Editing a minibinder against a VapC family toxin

The starting design is a 72-residue helical minibinder that lays its second helix across a type II toxin-antitoxin system VapC family toxin from Campylobacterales. All structures and binding outcomes here are computed, and none comes from experiment.

Target sequence: MLGNRKVFVDTCIVIEYLKDNLSLQKSNCYINHIVLMELYIGAKNKQDLKEIKSKLQGFKLLQTNQEIINLSTQIIEHFSLSHNAKIQDAIIASTCLINSLPIATYNIKDFRYIPNLEIVG

Starting design: SPEEYVRRVYGKPIEAYVAEAKKSGGSEELLEAGADVFATILKYRLKRKGVYVDDEEYEKLREAFLKISREQ

Computed backbone of the complex, before any changes:
């Protein structure tokens, strides 16, 4: 029933896919520009960057708009002091919430406090 | 109404939605934060469906979340 479920994949999950440590059906996997930027920062050189971009073909890229940024700002306002909310994670969470997507991540503690965000994986 | 909005956006009763949202904790500060995030998410999701939520309706959403959260 949920095996072909659409899911936002956090940077840590994409890294494991790039290392061939797990399989993803990319047509069901969503990312945003935060995930892209985090992956690009990790590139060792220009050739590695080109390989990363090539391997990311097939993921669905969600755009970040003002509504996502506004919700992200609200998340930081409410949770930065209590839960150490980080800007990158707030934007990722807001992308998921606005687009009704669960998130696949190993960083459970970084996302579990955010209302109505479903975590898978 | 808040009930209608939650059903329209999420396809579930508002009580079920609030129960899921409360998993992060029960302090009054966290309930107020949860209510704000809830109302904001609904406002933006409804806008994508062509439904405008003004400040009065936003406050009704916040208040409904808080009331139901406290009753659970």
């Amino acid at each position: 029933m949920l095996g072909n479920r659409k899911v936002f994949v956090d940077t840590c999950i994409v890294i494991e896919y790039l290392k061939d440590n797990l399989s993803l059906q990319k047509s069901n996997c969503y990312i945003n520009h935060i995930v892209l930027m985090e992956l690009y920062i990790g590139a060792k050189n220009k050739q590695d960057l080109k390989e990363i971009k090539s391997k990311l073909q097939g993921f669905k890229l969600l755009q970040t708009n003002q509504e996502i940024i506004n919700l992200s700002t609200q998340i930081i306002e409410h949770f930065s002091l209590s839960h150490n909310a980080k800007i990158q994670d707030a934007i990722i969470a807001s992308t998921c919430l606005i687009n009704s997507l669960p998130i696949a991540t190993y960083n459970i503690k970084d996302f579990r406090y955010i209302p109505n965000l479903e975590i898978v994986g | 109404s808040p009930e209608e909005y939650v059903r329209r956006v999420y396809g579930k009763p508002i009580e079920a939605y609030v129960a899921e949202a409360k998993k992060s904790g029960g302090s009054e500060e966290l309930l107020e934060a949860g209510a704000d995030v809830f109302a904001t998410i609904l406002k933006y999701r409804l806008k994508r469906k062509g439904v405008y939520v003004d400040d009065e309706e936003y406050e009704k959403l916040r208040e409904a979340f808080l009331k139901i959260s406290r009753e659970q």

On the binder's first helix, Y17, A21 and S24 meet the target loop holding Y113 and N116. Along the second, L30, A33 and D36 lie near target H78 and F79, V37 touches target P115, and T40 and I41 rest against target L71. Further on, binder Y44, R45, K47 and R48 face the region around target E67 and I98. From the third helix, Y58 hydrogen-bonds to target Q74. Each variant is built on and compared with the baseline, the best design so far, which is initially this one.

What does A21→Q/Y44→F do? Predicted binding is reduced. In the baseline, the binder's A21 backbone hydrogen-bonds to target N116, while Y44 lies against target E67, N70 and I98 and hydrogen-bonds to N70. Phenylalanine lacks tyrosine's hydroxyl, and glutamine needs more room than alanine. Either might matter, but the variant cannot be placed reliably on the target, and the edits cannot be separated.

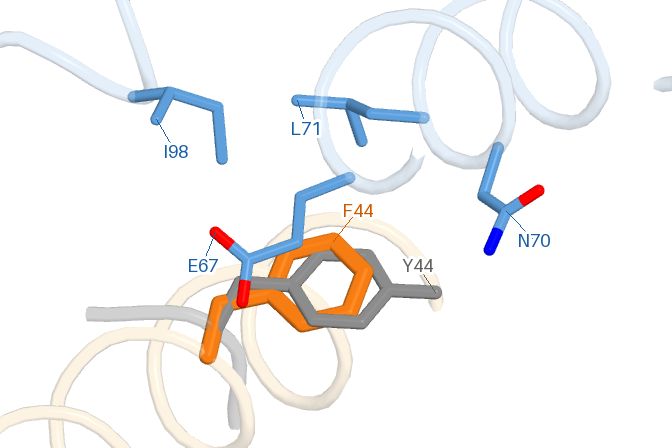
Y44→F near target E67, N70, L71 and I98, with the old side chain in gray, the new one in orange and target residues in blue. Each close-up shows one of several predicted models, with close polar atoms joined by dashes; the description keeps to bonds found in a majority of the models.

How does Y17→H fare? Predicted binding is essentially unchanged. The binder's tyrosine rests against target N116 and hydrogen-bonds to it, whereas the smaller histidine only grazes it. Elsewhere, binder K23 and S24 gain hydrogen bonds to target R112 and H83, while other contacts disappear, including the salt bridge from binder R48 to target E67. Gains and losses may cancel, and the baseline stays.

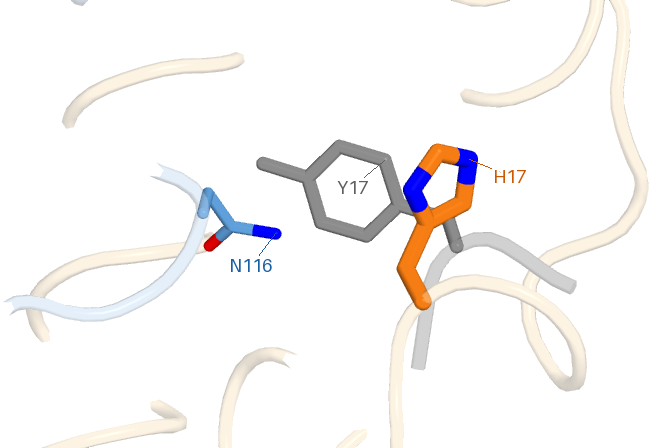
Y17→H beside target N116.

What happens with Y44→F/R48→E? Computed binding goes down, and no dependable pose emerges. Binder R48 starts with a salt bridge to target E67 and a hydrogen bond to target N99, so glutamate would put a negative charge beside another. Y44 also gives up the hydroxyl suited to bonding with target N70. Both are plausible costs, though neither is isolated.

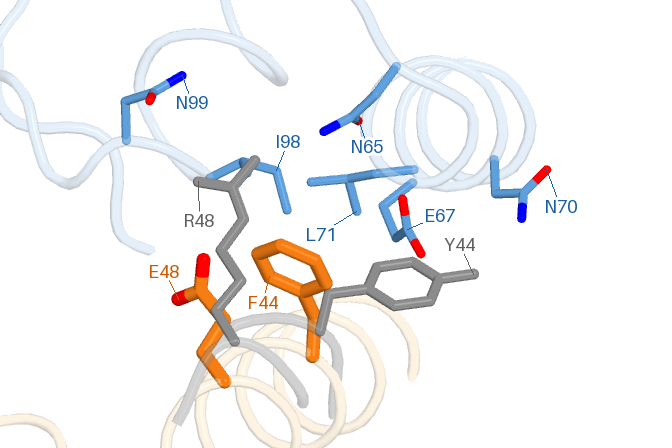
Y44→F/R48→E among target N65, E67, N70, L71, I98 and N99.

What comes of E57→T/E63→Q? Predicted binding is improved, and the variant becomes the baseline. Both positions are on the binder's third helix, and neither keeps up a contact with the target before or after. Binder V37 even loses touch with target P115, so the contacts do not explain the gain. Removing two negative charges might help indirectly. Both edits are carried forward.

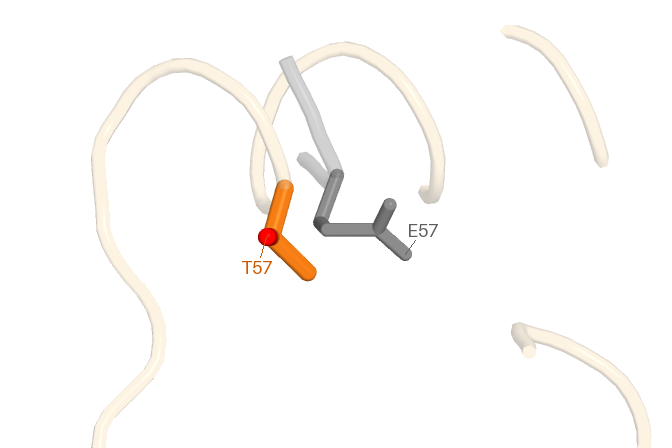
E57→T, with no target residue close enough to draw.

Does E32→Q make a difference? Predicted binding stays about level, and the edit is not kept. On the binder's second helix, glutamate and glutamine alike only skim target H78. The charge at this marginal position seems to matter little.

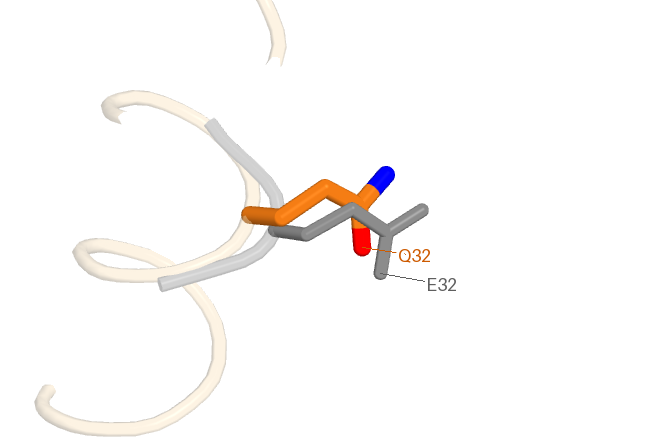
E32→Q, with no target residue near enough to appear.

How does the design respond to Y44→H/R45→Y? Computed binding goes down sharply. In the baseline, binder Y44 lies along target E67 and N70 and hydrogen-bonds to N70, while R45 leans on target I98 and hydrogen-bonds to target S100. Histidine has a shorter reach than tyrosine, and a rigid ring is unlikely to reproduce arginine's flexible fit. The variant's placement is too uncertain to show which contacts survive.

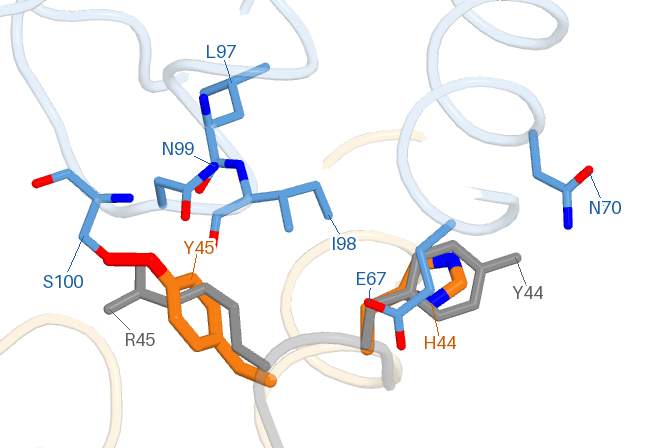
Y44→H/R45→Y near target E67, N70, L97, I98, N99 and S100.

What is the effect of T40→I? Predicted binding is greatly reduced, with no trustworthy pose. Threonine, midway along the binder's second helix, touches both target L71 and Q74 and hydrogen-bonds to Q74. Isoleucine is similarly branched, but larger and without a hydroxyl. The result suggests that this spot needs a small side chain able to serve a greasy neighbor and a polar one together.

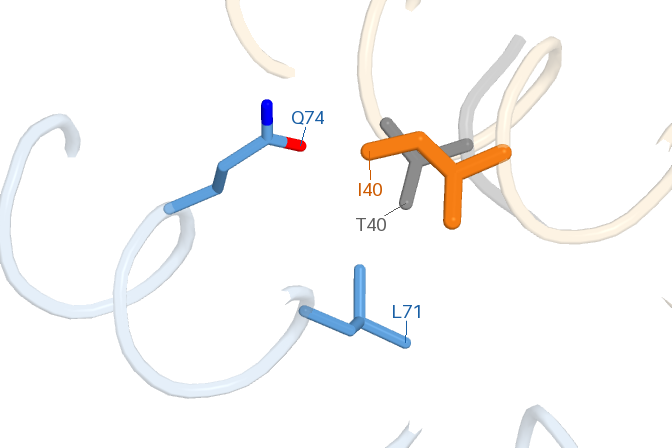
T40→I beside target L71 and Q74.

Where does D36→N leave the design? Computed binding goes down. Asparagine sits against target H78 and hydrogen-bonds to it just as the binder's aspartate does, so the contacts alone offer no explanation. One possibility is that a negatively charged group is the better partner for histidine, especially if the ring is partly protonated.

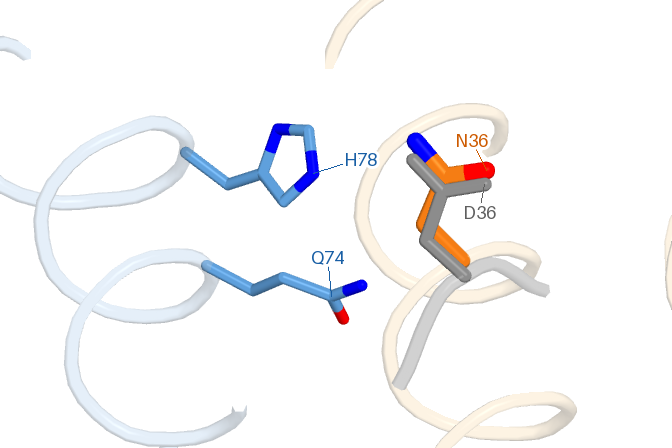
D36→N beside target Q74 and H78.

What about A33→L? Predicted binding is reduced. The binder's alanine nestles against the rings of target H78 and F79, while the leucine variant finds no convincing position on the target. Leucine often suits aromatic neighbors, but here there is probably too little room for it.

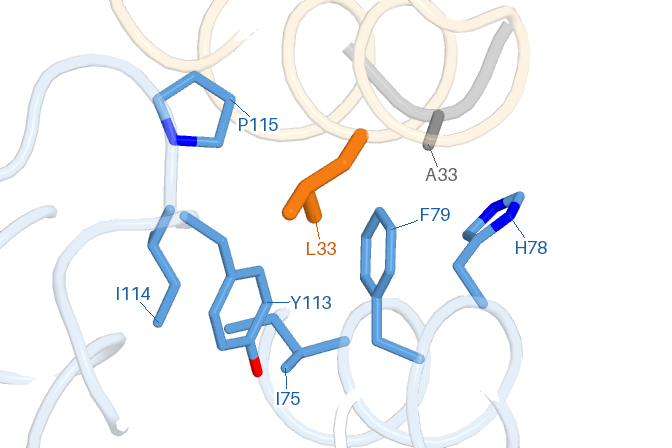
A33→L among target I75, H78, F79, Y113, I114 and P115.

How does Y44→R/R48→I turn out? Computed binding goes down steeply, and the pose becomes unreliable. Binder Y44 has its hydrogen bond to target N70 and its contact with E67, while R48 in this baseline only brushes target N65, E67, I98 and N99. Arginine at 44 could in principle pair with E67, but it removes the aromatic ring, and isoleucine puts a greasy group in largely polar surroundings. The share of each edit is unknown.

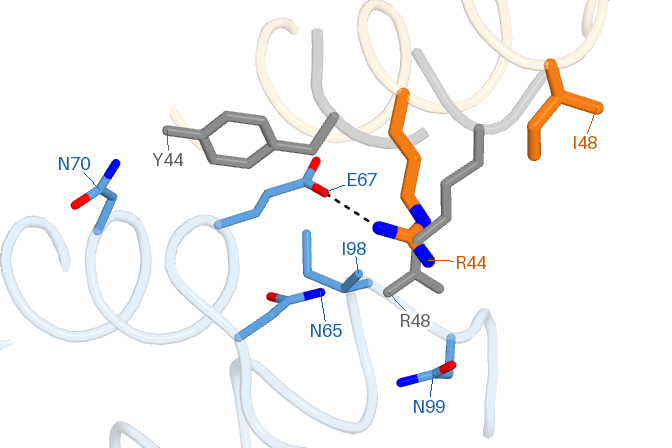
Y44→R/R48→I near target N65, E67, N70, I98 and N99.

What follows from Y17→F/R45→I? Predicted binding is reduced. Phenylalanine at binder position 17 stays against target N116 but loses the hydrogen bonding seen with tyrosine. Isoleucine at 45 loses arginine's hydrogen bond to target S100 and is left just grazing L97, I98 and S100. Binder V37 regains target P115, apparently too little to offset the lost polar contacts.

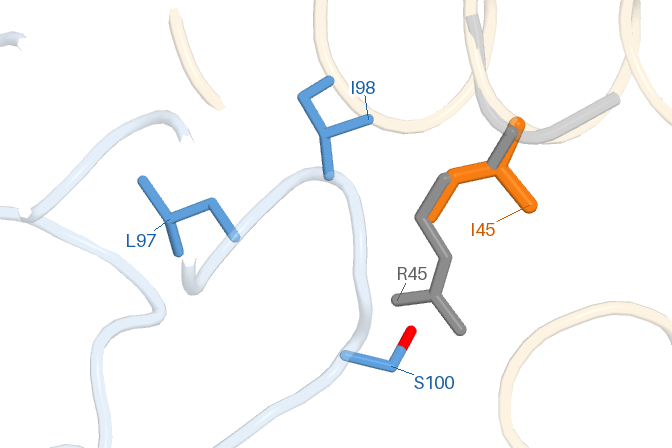
R45→I beside target L97, I98 and S100.

What does E32→Q/R48→I bring? Computed binding goes down, with no clear placement on the target. In the baseline, binder E32 only skims target H78, and R48 lies loosely near target E67 and N99. Since E32→Q alone makes little difference to this same baseline, R48→I is the likelier cause. Even a loosely held arginine may be useful near a negative charge.

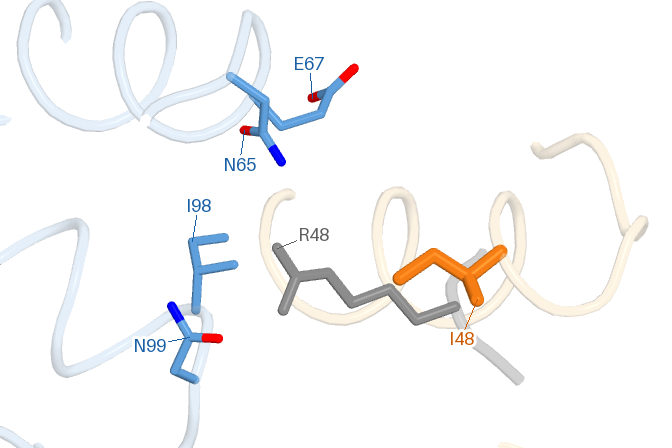
R48→I near target N65, E67, I98 and N99.

How does G11→R play out? Predicted binding is greatly improved, and this variant becomes the baseline. Neither glycine nor arginine at this first-helix position makes lasting contact with the target, but the binder shifts its pose. Its Y10 and P13 now meet target N116, Y17 moves from N116 onto target F79, and S24 leaves target Y113. The effect appears indirect, perhaps because replacing a flexible glycine reshapes the backbone or because the added positive charge helps. R11 is carried forward with T57 and Q63.

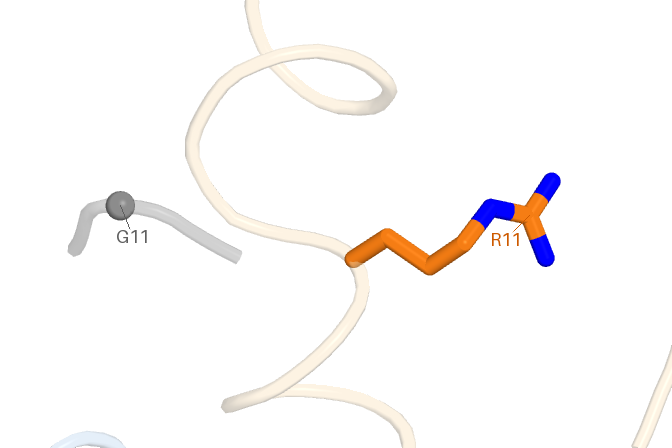
G11→R with the old binder laid onto the new pose, and no target residue close enough to draw.

What results from Y10→I? Computed binding goes down. In the shifted pose, the binder's tyrosine rests against target N116, whereas isoleucine makes no steady contact with the target. The shorter side chain probably cannot span the gap.

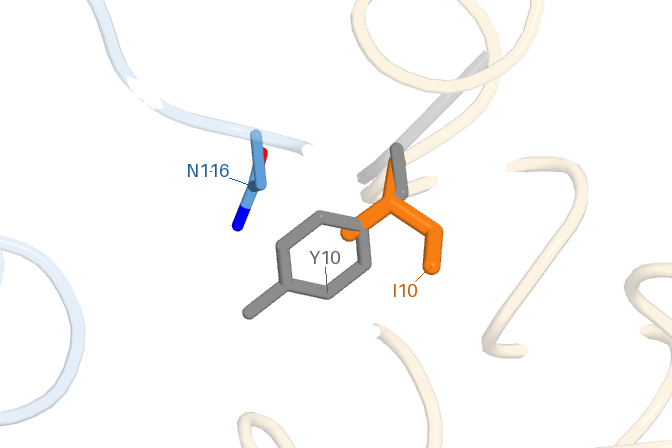
Y10→I near target N116.

How does T40→Y/R45→V compare? Predicted binding is much reduced. Tyrosine at binder position 40 touches target N70, L71 and Q74 and hydrogen-bonds to N70 and the E67 backbone, but threonine's bond to Q74 is gone. Binder Y44 loses its own bond to N70 and its contact with target I98. Valine at 45 gives up arginine's hydrogen bonds to target S100 and the L97 backbone. The new contacts seem to come at the expense of established ones, though neither edit can be singled out.

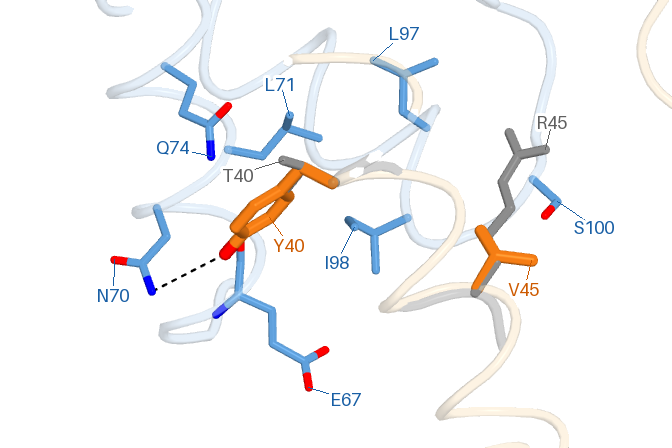
T40→Y/R45→V among target E67, N70, L71, Q74, L97, I98 and S100.

And T40→W? Computed binding goes down. Tryptophan spreads over target E67, L71, Q74 and I98 but lacks threonine's hydrogen bond to Q74. Binder L30 gains target H83, while Y44 loses its bond to target N70, V37 leaves Q74 and Y10 leaves N116. As with isoleucine and tyrosine, extra bulk at position 40 seems a poor trade for a small, well-placed hydroxyl.

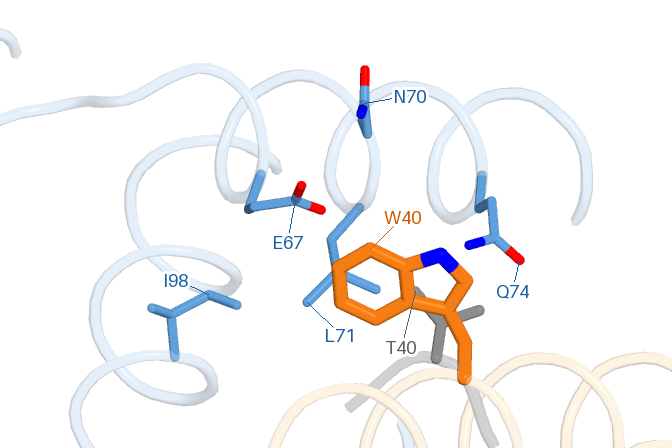
T40→W among target E67, N70, L71, Q74 and I98.

What does Y10→S change? Predicted binding is reduced. Serine keeps a hydroxyl at this binder position but loses tyrosine's contact with target N116 and forms no lasting substitute. Together with the isoleucine result, this suggests that the ring's reach or broad surface is what counts.

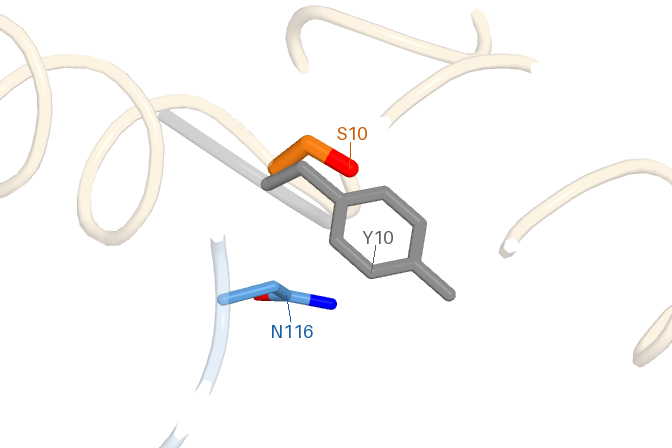
Y10→S near target N116.

What is the outcome of D36→S/V37→A? Computed binding goes down a long way. Serine at binder position 36 still touches target H78 but no longer hydrogen-bonds to it. Alanine at 37 keeps target P115 and gains a backbone hydrogen bond to Q74, yet loses valine's close fit against target Q74 and I75. Binder L30 and T40 pick up contacts with target H83 and Q74, respectively. Both smaller side chains may contribute to the drop.

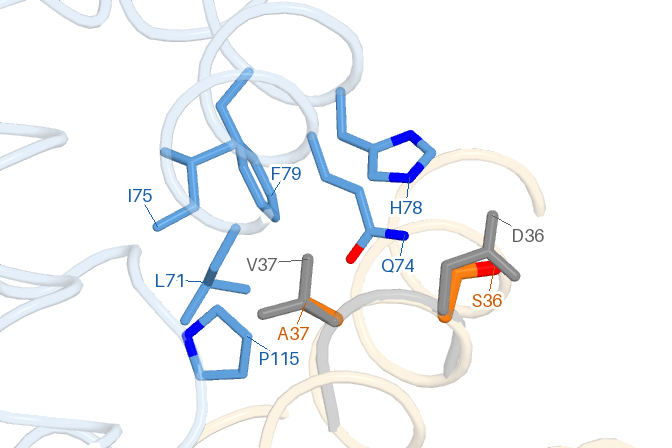
D36→S/V37→A among target L71, Q74, I75, H78, F79 and P115.

The best design overall is the start with G11→R/E57→T/E63→Q. Its predicted binding is greatly improved over the starting design, and its interface is modelled with confidence, although none of the edited side chains holds a steady contact with the target.

Final design: SPEEYVRRVYRKPIEAYVAEAKKSGGSEELLEAGADVFATILKYRLKRKGVYVDDETYEKLRQAFLKISREQ

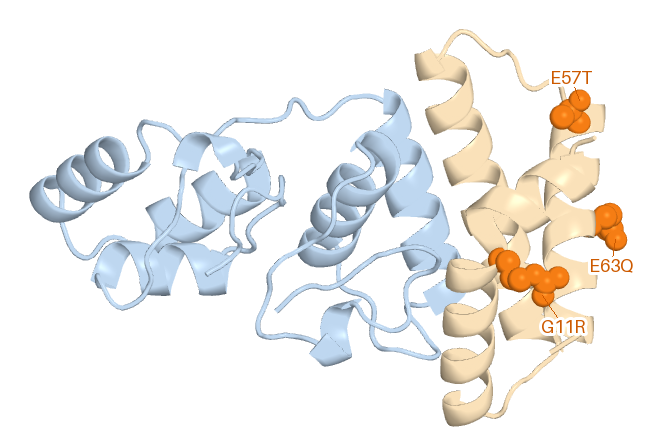
The whole final complex, with the target in pale blue, the binder in pale orange and the side chains that differ from the start as orange spheres.

For this target, the predictions favor a binder whose second helix fits closely and keeps its polar partners. That means a small alanine at 33 against target H78 and F79, aspartate at 36 for H78, and threonine at 40 for target L71 and Q74. Binder V37 and I41 supply nonpolar contact with target I75, P115, L71 and L97. Further along, the predictions favor tyrosine at 44 for target N70, arginine at 45 for S100 and the L97 backbone, and arginine at 48 near N99, though positions 37, 44, 45 and 48 are changed only in combination with other edits.

On the first helix, the favored pose comes with arginine at 11 and places Y10 against target N116 and Y17 against target F79 and P115. Salt bridges from binder E20 to target R112 and from binder K47 to target E67 are also modelled, but are untested by edits. The predictions argue against added bulk at 33 or 40, removing the charge at 36, shortening the side chain at 10, and trading the polar groups at 44, 45 and 48 for nonpolar ones. They also favor exploring positions outside the contact surface, where the gains in computed binding arise here.